# Designing a minibinder against RaiA

The surface in question on RaiA, a ribosome-associated translation inhibitor, spanned several beta strands, nearby loops and part of a helix. It was highly charged, with many arginines interspersed among glutamates. The binder was a helical minibinder of 90 residues.

Target sequence: MDLVLKGRGVRITDQIRRTAEHKLGKLSRLDPKVTRLEVEVTKEPNPRIDGGHRVEVACTTPRRVFRAEAAGEDVATALDQVLKRLERQILSYRGKLRRRRQSHGLESLP

Starting binder: QWEEIYEEFADQADEDWEEYDEIDDDELRERIYRPFRKINRLMVEYREIREEKKESRESKAELYWLLNDIYYYLFRLERLLRKYRERKRR

Computed backbone of the complex, before any changes:
Amino acid sequence: MDLVLKGRGVRITDQIRRTAEHKLGKLSRLDPKVTRLEVEVTKEPNPRIDGGHRVEVACTTPRRVFRAEAAGEDVATALDQVLKRLERQILSYRGKLRRRRQSHGLESLP
Amino acid sequence: QWEEIYEEFADQADEDWEEYDEIDDDELRERIYRPFRKINRLMVEYREIREEKKESRESKAELYWLLNDIYYYLFRLERLLRKYRERKRR
């Protein structure tokens, strides 16, 4: 699994990298097929807008890309929200696949 | 296959929109500008990779995912502009 970190208006410190690795590492345990995590951290110029930091994550698997973004007072808070949203998307996608297998026969597959 | 990609983009964009009616006009304009700025940065990165890297499996994969990102933000930008126009007509 590749982790790519990019900063816009904020330096990617070792603390930010360690925090992202720790929190987003849970995604590879949830879905072992994750191949790439791209994380962009942006410092909001107006702190009244969503707490001053924004994080965008793209989580790539062989089948699709899951994407989420969130803002927070710091990077860790924003990452927690992004993680929750990505987990929700991954679990929802797995539910869709399960329902299609149960509801359709092989005939309905292209 | 395109229909599946479109559904993926819609799922990703719709989750962000649940808070949409509660934000003010300044925040809405900023949300419109973010994908526009992101597309510009992605296009620059795409050009740099294409010009500087040899054709390899890794560079082809990078270019593929960059294009996927560009299309996602174009899709998101189009939906945001549509929402902005609908909000202003009220």

All structures and outcomes here were computed rather than measured, with each change's effect inferred from how a model rated the predicted interface. Every variant was built on and compared with the current lead, initially the starting binder, which the model could not place on RaiA with confidence. All replacements were in the binder.

## Helix 2 and other binder surfaces

R31S, in helix 2, rendered the binder less potent at binding the target, as predicted. It removed a long, positive side chain, but neither version had a reliable placement from which to read contacts.

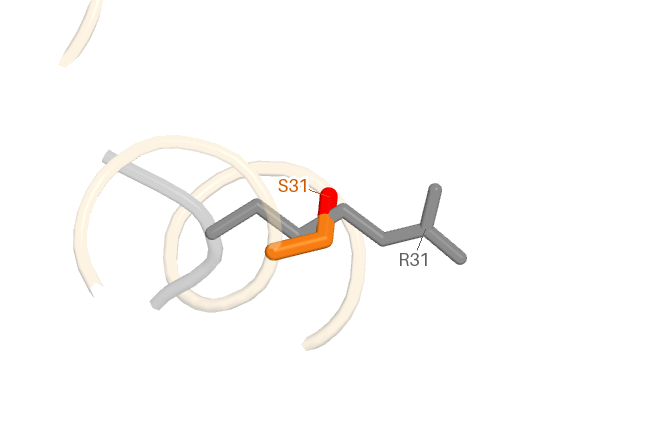
R31S, with the old binder overlaid on the new pose and no target residue in range; close-ups show old side chains in gray, new ones in orange and target residues in blue. Each close-up shows one of several predicted models, with close polar atoms joined by dashes; the text goes by what most predictions agree on, which may be fewer bonds.

Introduced into the same helix, E27S compromised the predicted affinity. Serine supports helices less well than glutamate, a possible explanation given that the complex remained uncertain.

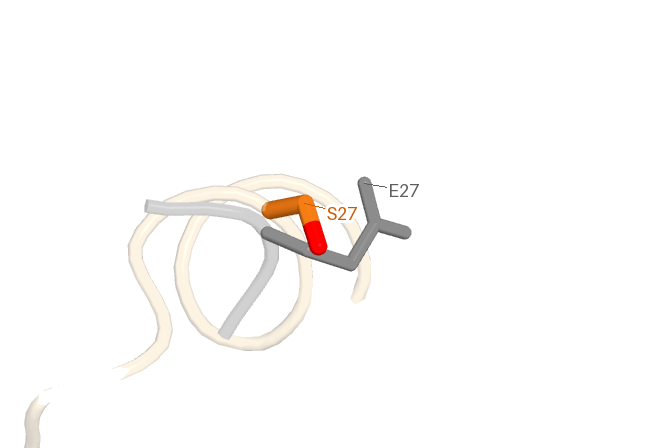
E27S, with the old binder overlaid on the new pose and no target residue close enough to draw.

With Q12E present in helix 1, the binder's hold was expected to loosen. A neutral amide became an acid of similar size, and the added charge brought no settled pose against this arginine-rich target.

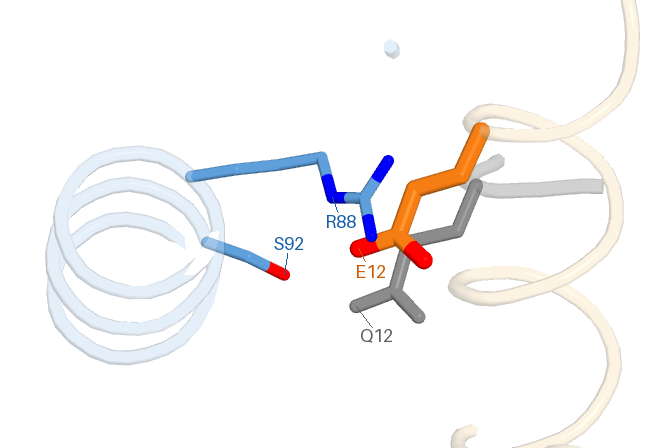
Q12E near target Arg88 and Ser92, with the old binder overlaid on the new pose.

As a result of E18D, in a loop, together with E27S, predicted affinity was lost. Placement stayed doubtful, and since E27S had already fared poorly alone, the shorter loop residue could not be blamed.

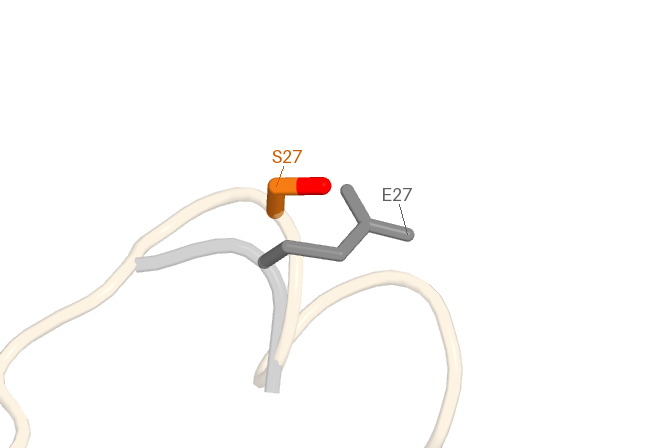
E27S from the paired variant, with the old binder overlaid on the new pose and no target residue in range.

R34D made the binder less potent in the prediction. It reversed a charge on helix 2 and shortened the side chain, without yielding dependable contacts to explain the decline.

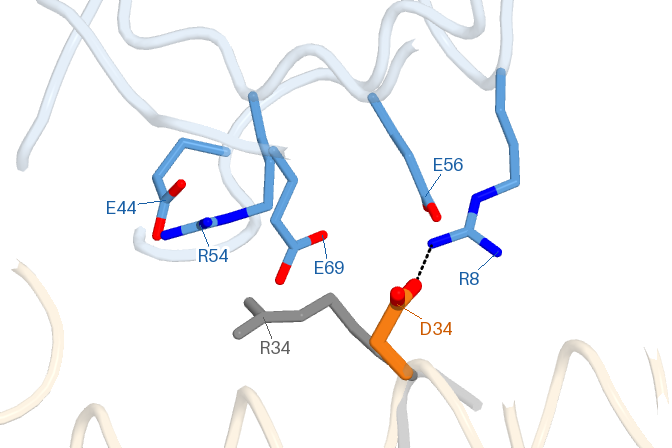
R34D with target Arg8, Glu44, Arg54, Glu56 and Glu69.

Introducing E30D left the computed affinity roughly conserved. This helix 2 replacement kept the negative charge while trimming one carbon. The pose was still unresolved, and Glu30 stayed.

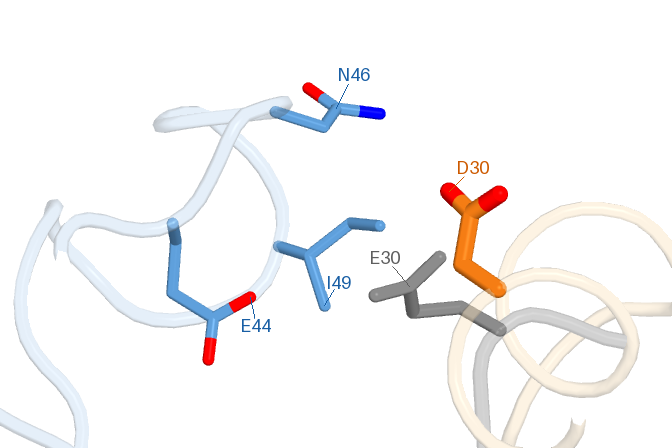
E30D with target Glu44, Asn46 and Ile49.

When R34D was combined with N68Q, in helix 3, the modelled hold loosened. Lengthening the amide at position 68 did not rescue the charge reversal, and no clear binding mode emerged.

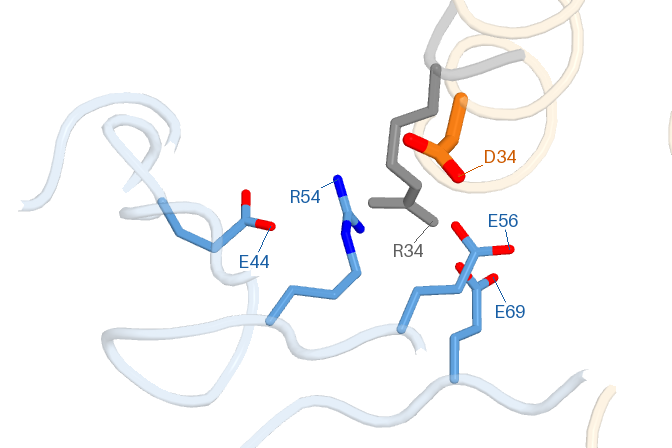
R34D from the paired variant, with target Glu44, Arg54, Glu56 and Glu69.

## Helix 1, the following loop and scattered sites

E15V led to a loss of predicted affinity. Valine is uncharged and its branched shape suits helices poorly. Either property might have mattered, as the model offered no trustworthy contacts.

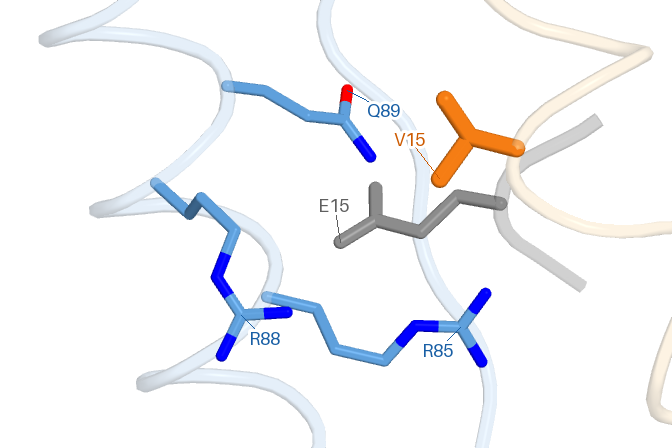
E15V with target Arg85, Arg88 and Gln89.

R41H in helix 2 and W65N in helix 3 together rendered the binder less potent, by prediction. One gave up a dependable positive charge and the other a large aromatic ring. Their effects could not be separated, and the placement remained unclear.

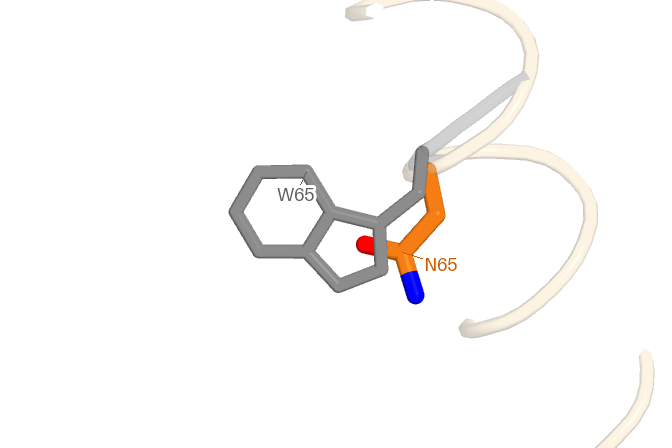
W65N, with the old binder overlaid on the new pose and no target residue close enough to draw.

Introduced alone, E15D gave about the same computed affinity. Unlike the unplaced Glu15, Asp15 could be seen resting against target Arg85 and forming a salt bridge, a pairing of opposite charges, with Arg88. Plausible contacts were not enough to displace the current lead.

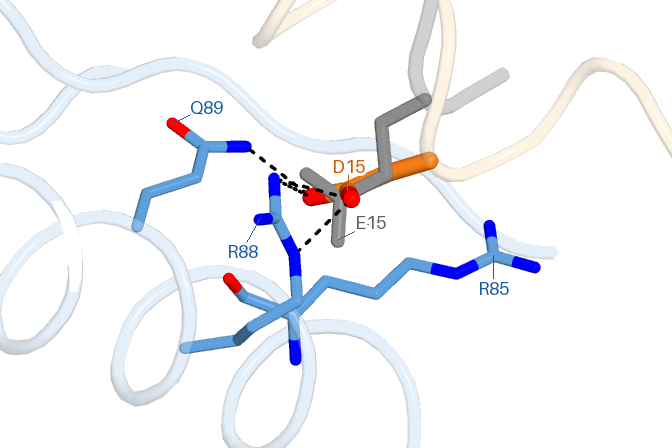
E15D with target Arg85, Arg88 and Gln89.

With F9S in helix 1, the hold was predicted to loosen. Losing the aromatic ring may have weakened the binder's own packing, although neither complex was certain enough to tell.

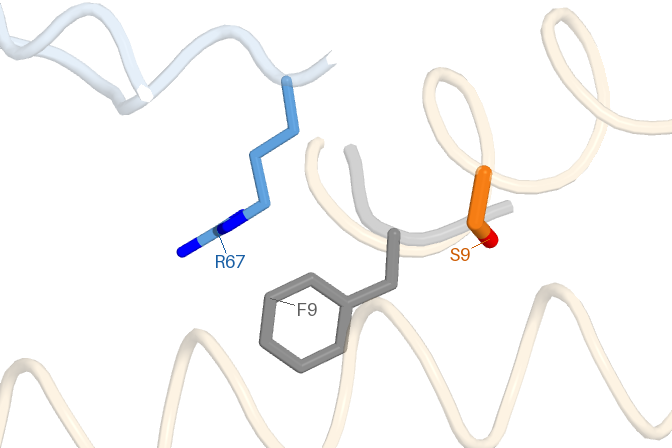
F9S with target Arg67.

As a result of Y20W, a great deal of predicted affinity was gained, and this variant became the current lead. The binder now had a defined pose, yet Trp20, in the loop after helix 1, made no consistent contact with RaiA. The larger ring may have acted indirectly, by steadying the binder's shape.

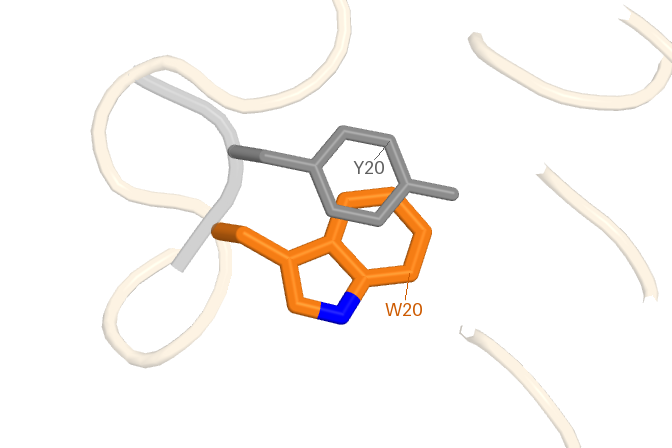
Y20W, with no target residue close enough to draw.

## Binder positions 12 and 8

Q12N rendered the binder far more potent in the prediction and joined Trp20 in the current lead. Gln12 had hydrogen-bonded to the target's Val65 backbone and to Arg67, against which it also lay. Asn12 kept these interactions and added a hydrogen bond to target Gln89.

The pose also shifted. Binder Asp11 gained a salt bridge to target Arg64, binder Glu15 moved from target Glu69 to Arg85, and binder Asn68 lost its hydrogen bond to Arg67. The shorter amide probably let helix 1 sit where its acids met positive partners.

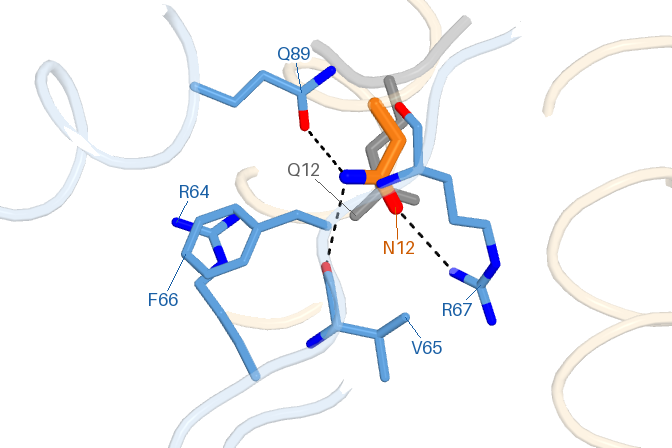
Q12N with target Arg64, Val65, Phe66, Arg67 and Gln89.

Introduced together, N12S and R34Q severely compromised predicted affinity, and the pose became uncertain again. Serine may have been too short to sustain the hydrogen bonds of Asn12, while glutamine replaced an arginine that had lain against target Arg54 despite their like charges. Either change could have been responsible.

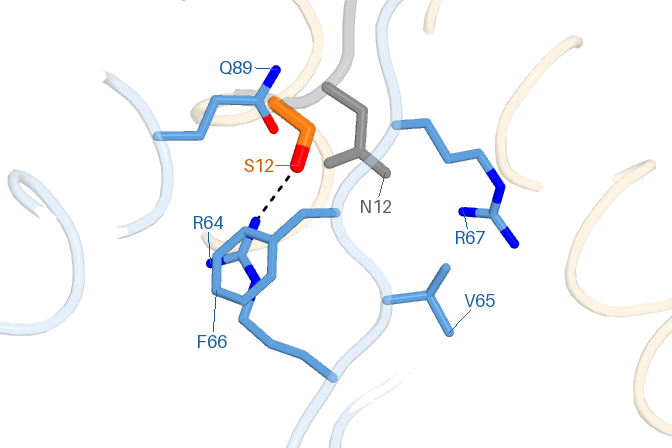
N12S with target Arg64, Val65, Phe66, Arg67 and Gln89.

With E8D present in helix 1, the modelled hold loosened. Glu8 had leaned on target Arg64 while forming a salt bridge with Arg67, whereas the shorter Asp8 both touched and paired with Arg64. Binder Asn12 traded its hydrogen bonds to Arg67 and Gln89 for bonds to Arg64 and the Arg67 backbone. A new salt bridge from binder Asp24 to target Arg48 did not compensate, suggesting that reach mattered at position 8 as well as charge.

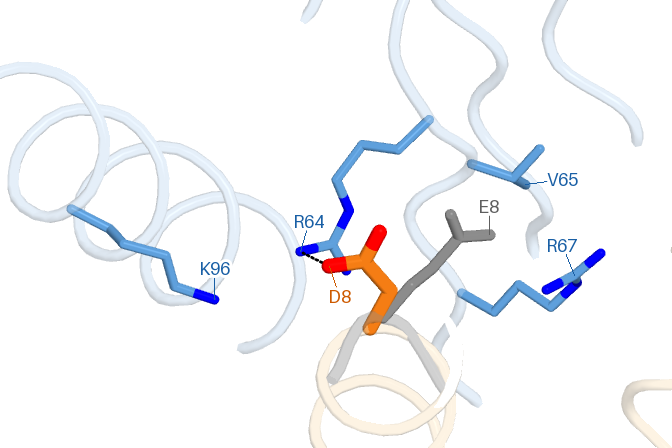
E8D with target Arg64, Val65, Arg67 and Lys96.

E8P caused a large loss of predicted affinity. Pro8 only grazed target Arg64 and could not pair with Arg67. Binder Asp11 also lost its salt bridge to Arg64, and Asn12 its hydrogen bonds to the Val65 backbone and Arg67. Proline lacks the backbone hydrogen that a helix needs, so it probably disturbed this whole stretch.

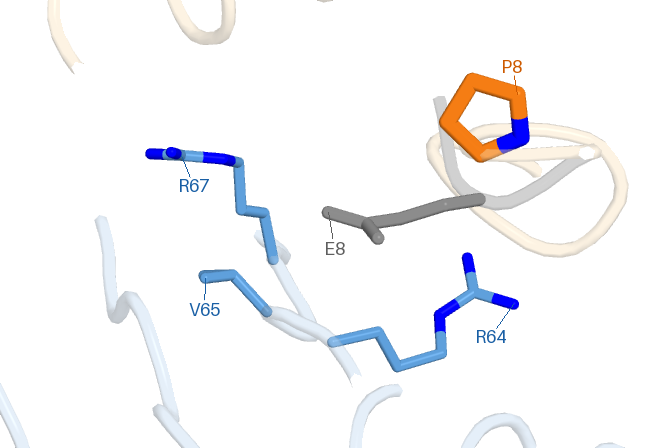
E8P with target Arg64, Val65 and Arg67.

N12E made the binder far less potent, according to the model. Glu12 formed salt bridges with target Arg64 and Arg67 and touched Gln89, but the hydrogen bonds of Asn12, including that to the Val65 backbone, were gone. Arg64 gained binder Glu8 as a partner and lost Asp11, while binder Asn68 regained its bond to Arg67. An amide can donate hydrogen bonds and a carboxylate cannot, which may explain why glutamate fared poorly here, as it had in place of Gln12.

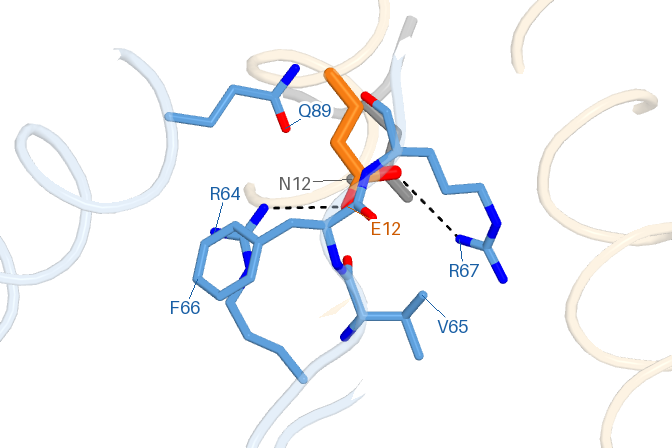
N12E with target Arg64, Val65, Phe66, Arg67 and Gln89.

## The end of helix 1, helix 3 and the loop

Introduced as a pair, E15D and W65F improved the predicted affinity, and both entered the current lead. Glu15 had formed salt bridges with target Arg85 and Arg88, while Asp15 kept only the Arg85 bridge and still lay against that residue. In helix 3, binder Phe65 rested on target Arg36 just as Trp65 had. These contacts did not explain the gain. E15D alone had made little difference, but in the starting binder, so neither replacement could take the credit.

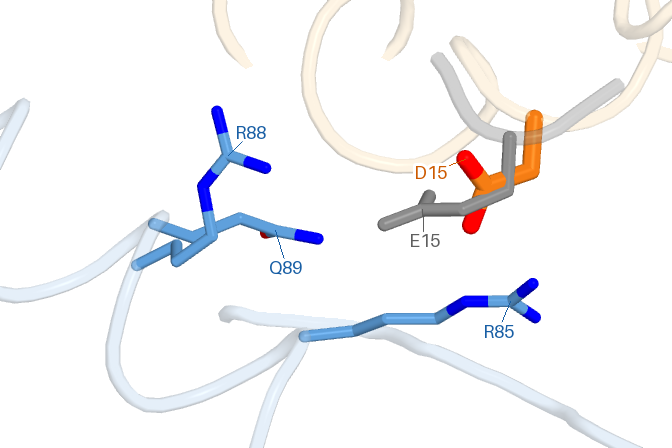
E15D from the paired variant, with target Arg85, Arg88 and Gln89.

With E19V in the loop, the hold was expected to loosen greatly. Glu19 had no persistent target contact, yet with valine the model could no longer place the binder reliably. As with neighbouring position 20, an effect on the binder's own shape was plausible but unproven.

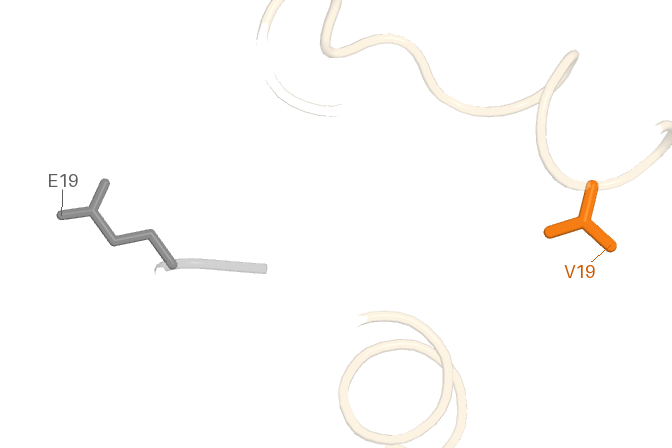
E19V, with the variant overlaid on the earlier design's pose and no target residue in range.

## The whole interface

The best design carried Q12N, E15D, Y20W and W65F. It was predicted to bind far better than the starting binder, with a confidently modelled interface.

Final binder: QWEEIYEEFADNADDDWEEWDEIDDDELRERIYRPFRKINRLMVEYREIREEKKESRESKAELYFLLNDIYYYLFRLERLLRKYRERKRR

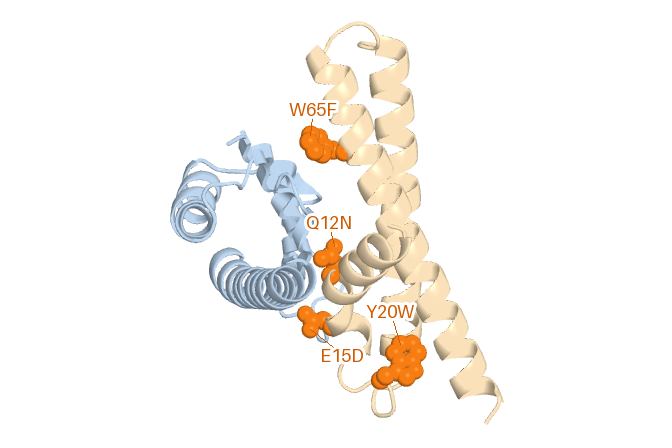
The final complex, with the target in pale blue, the binder in pale orange and side chains differing from the start as orange spheres.

On helix 1, the predictions favored a short, neutral amide at position 12, where asparagine linked the target's Val65 backbone, Arg67 and Gln89 and lay against Phe66. Acids surrounded it. Binder Glu8, preferred over aspartate and proline, ended up against target Arg64 and Val65, hydrogen-bonding to the latter's backbone. Binder Asp11 paired with target Arg64 and Lys96, and Asp15 and the loop's Glu18 with Arg85.

Helices 2 and 3 complemented the mixed charges of the target's strands, though most of these positions were not tested singly. Binder Arg34 and Arg76 paired with target Glu69, Lys38 with Glu40 and Glu56, and Arg41 with Glu40. Binder Glu45 met target Lys6, and Asp69 met Arg67. Among the binder's aromatics, Phe65 and Tyr72 rested on target Arg36 and Arg67 respectively, and Tyr73 hydrogen-bonded to Glu56. Some like charges remained close, including binder Glu30 and target Glu44.

The predictions also favored keeping Glu19 and Trp20 in the loop, though neither steadily touched RaiA. They argued against an acid at position 12 or 34, a shorter side chain or proline at position 8, valine at position 15 or 19, and serine at position 9, 27 or 31. Overall, they favored matching the target's charges while preserving the hydrogen bonds around Asn12.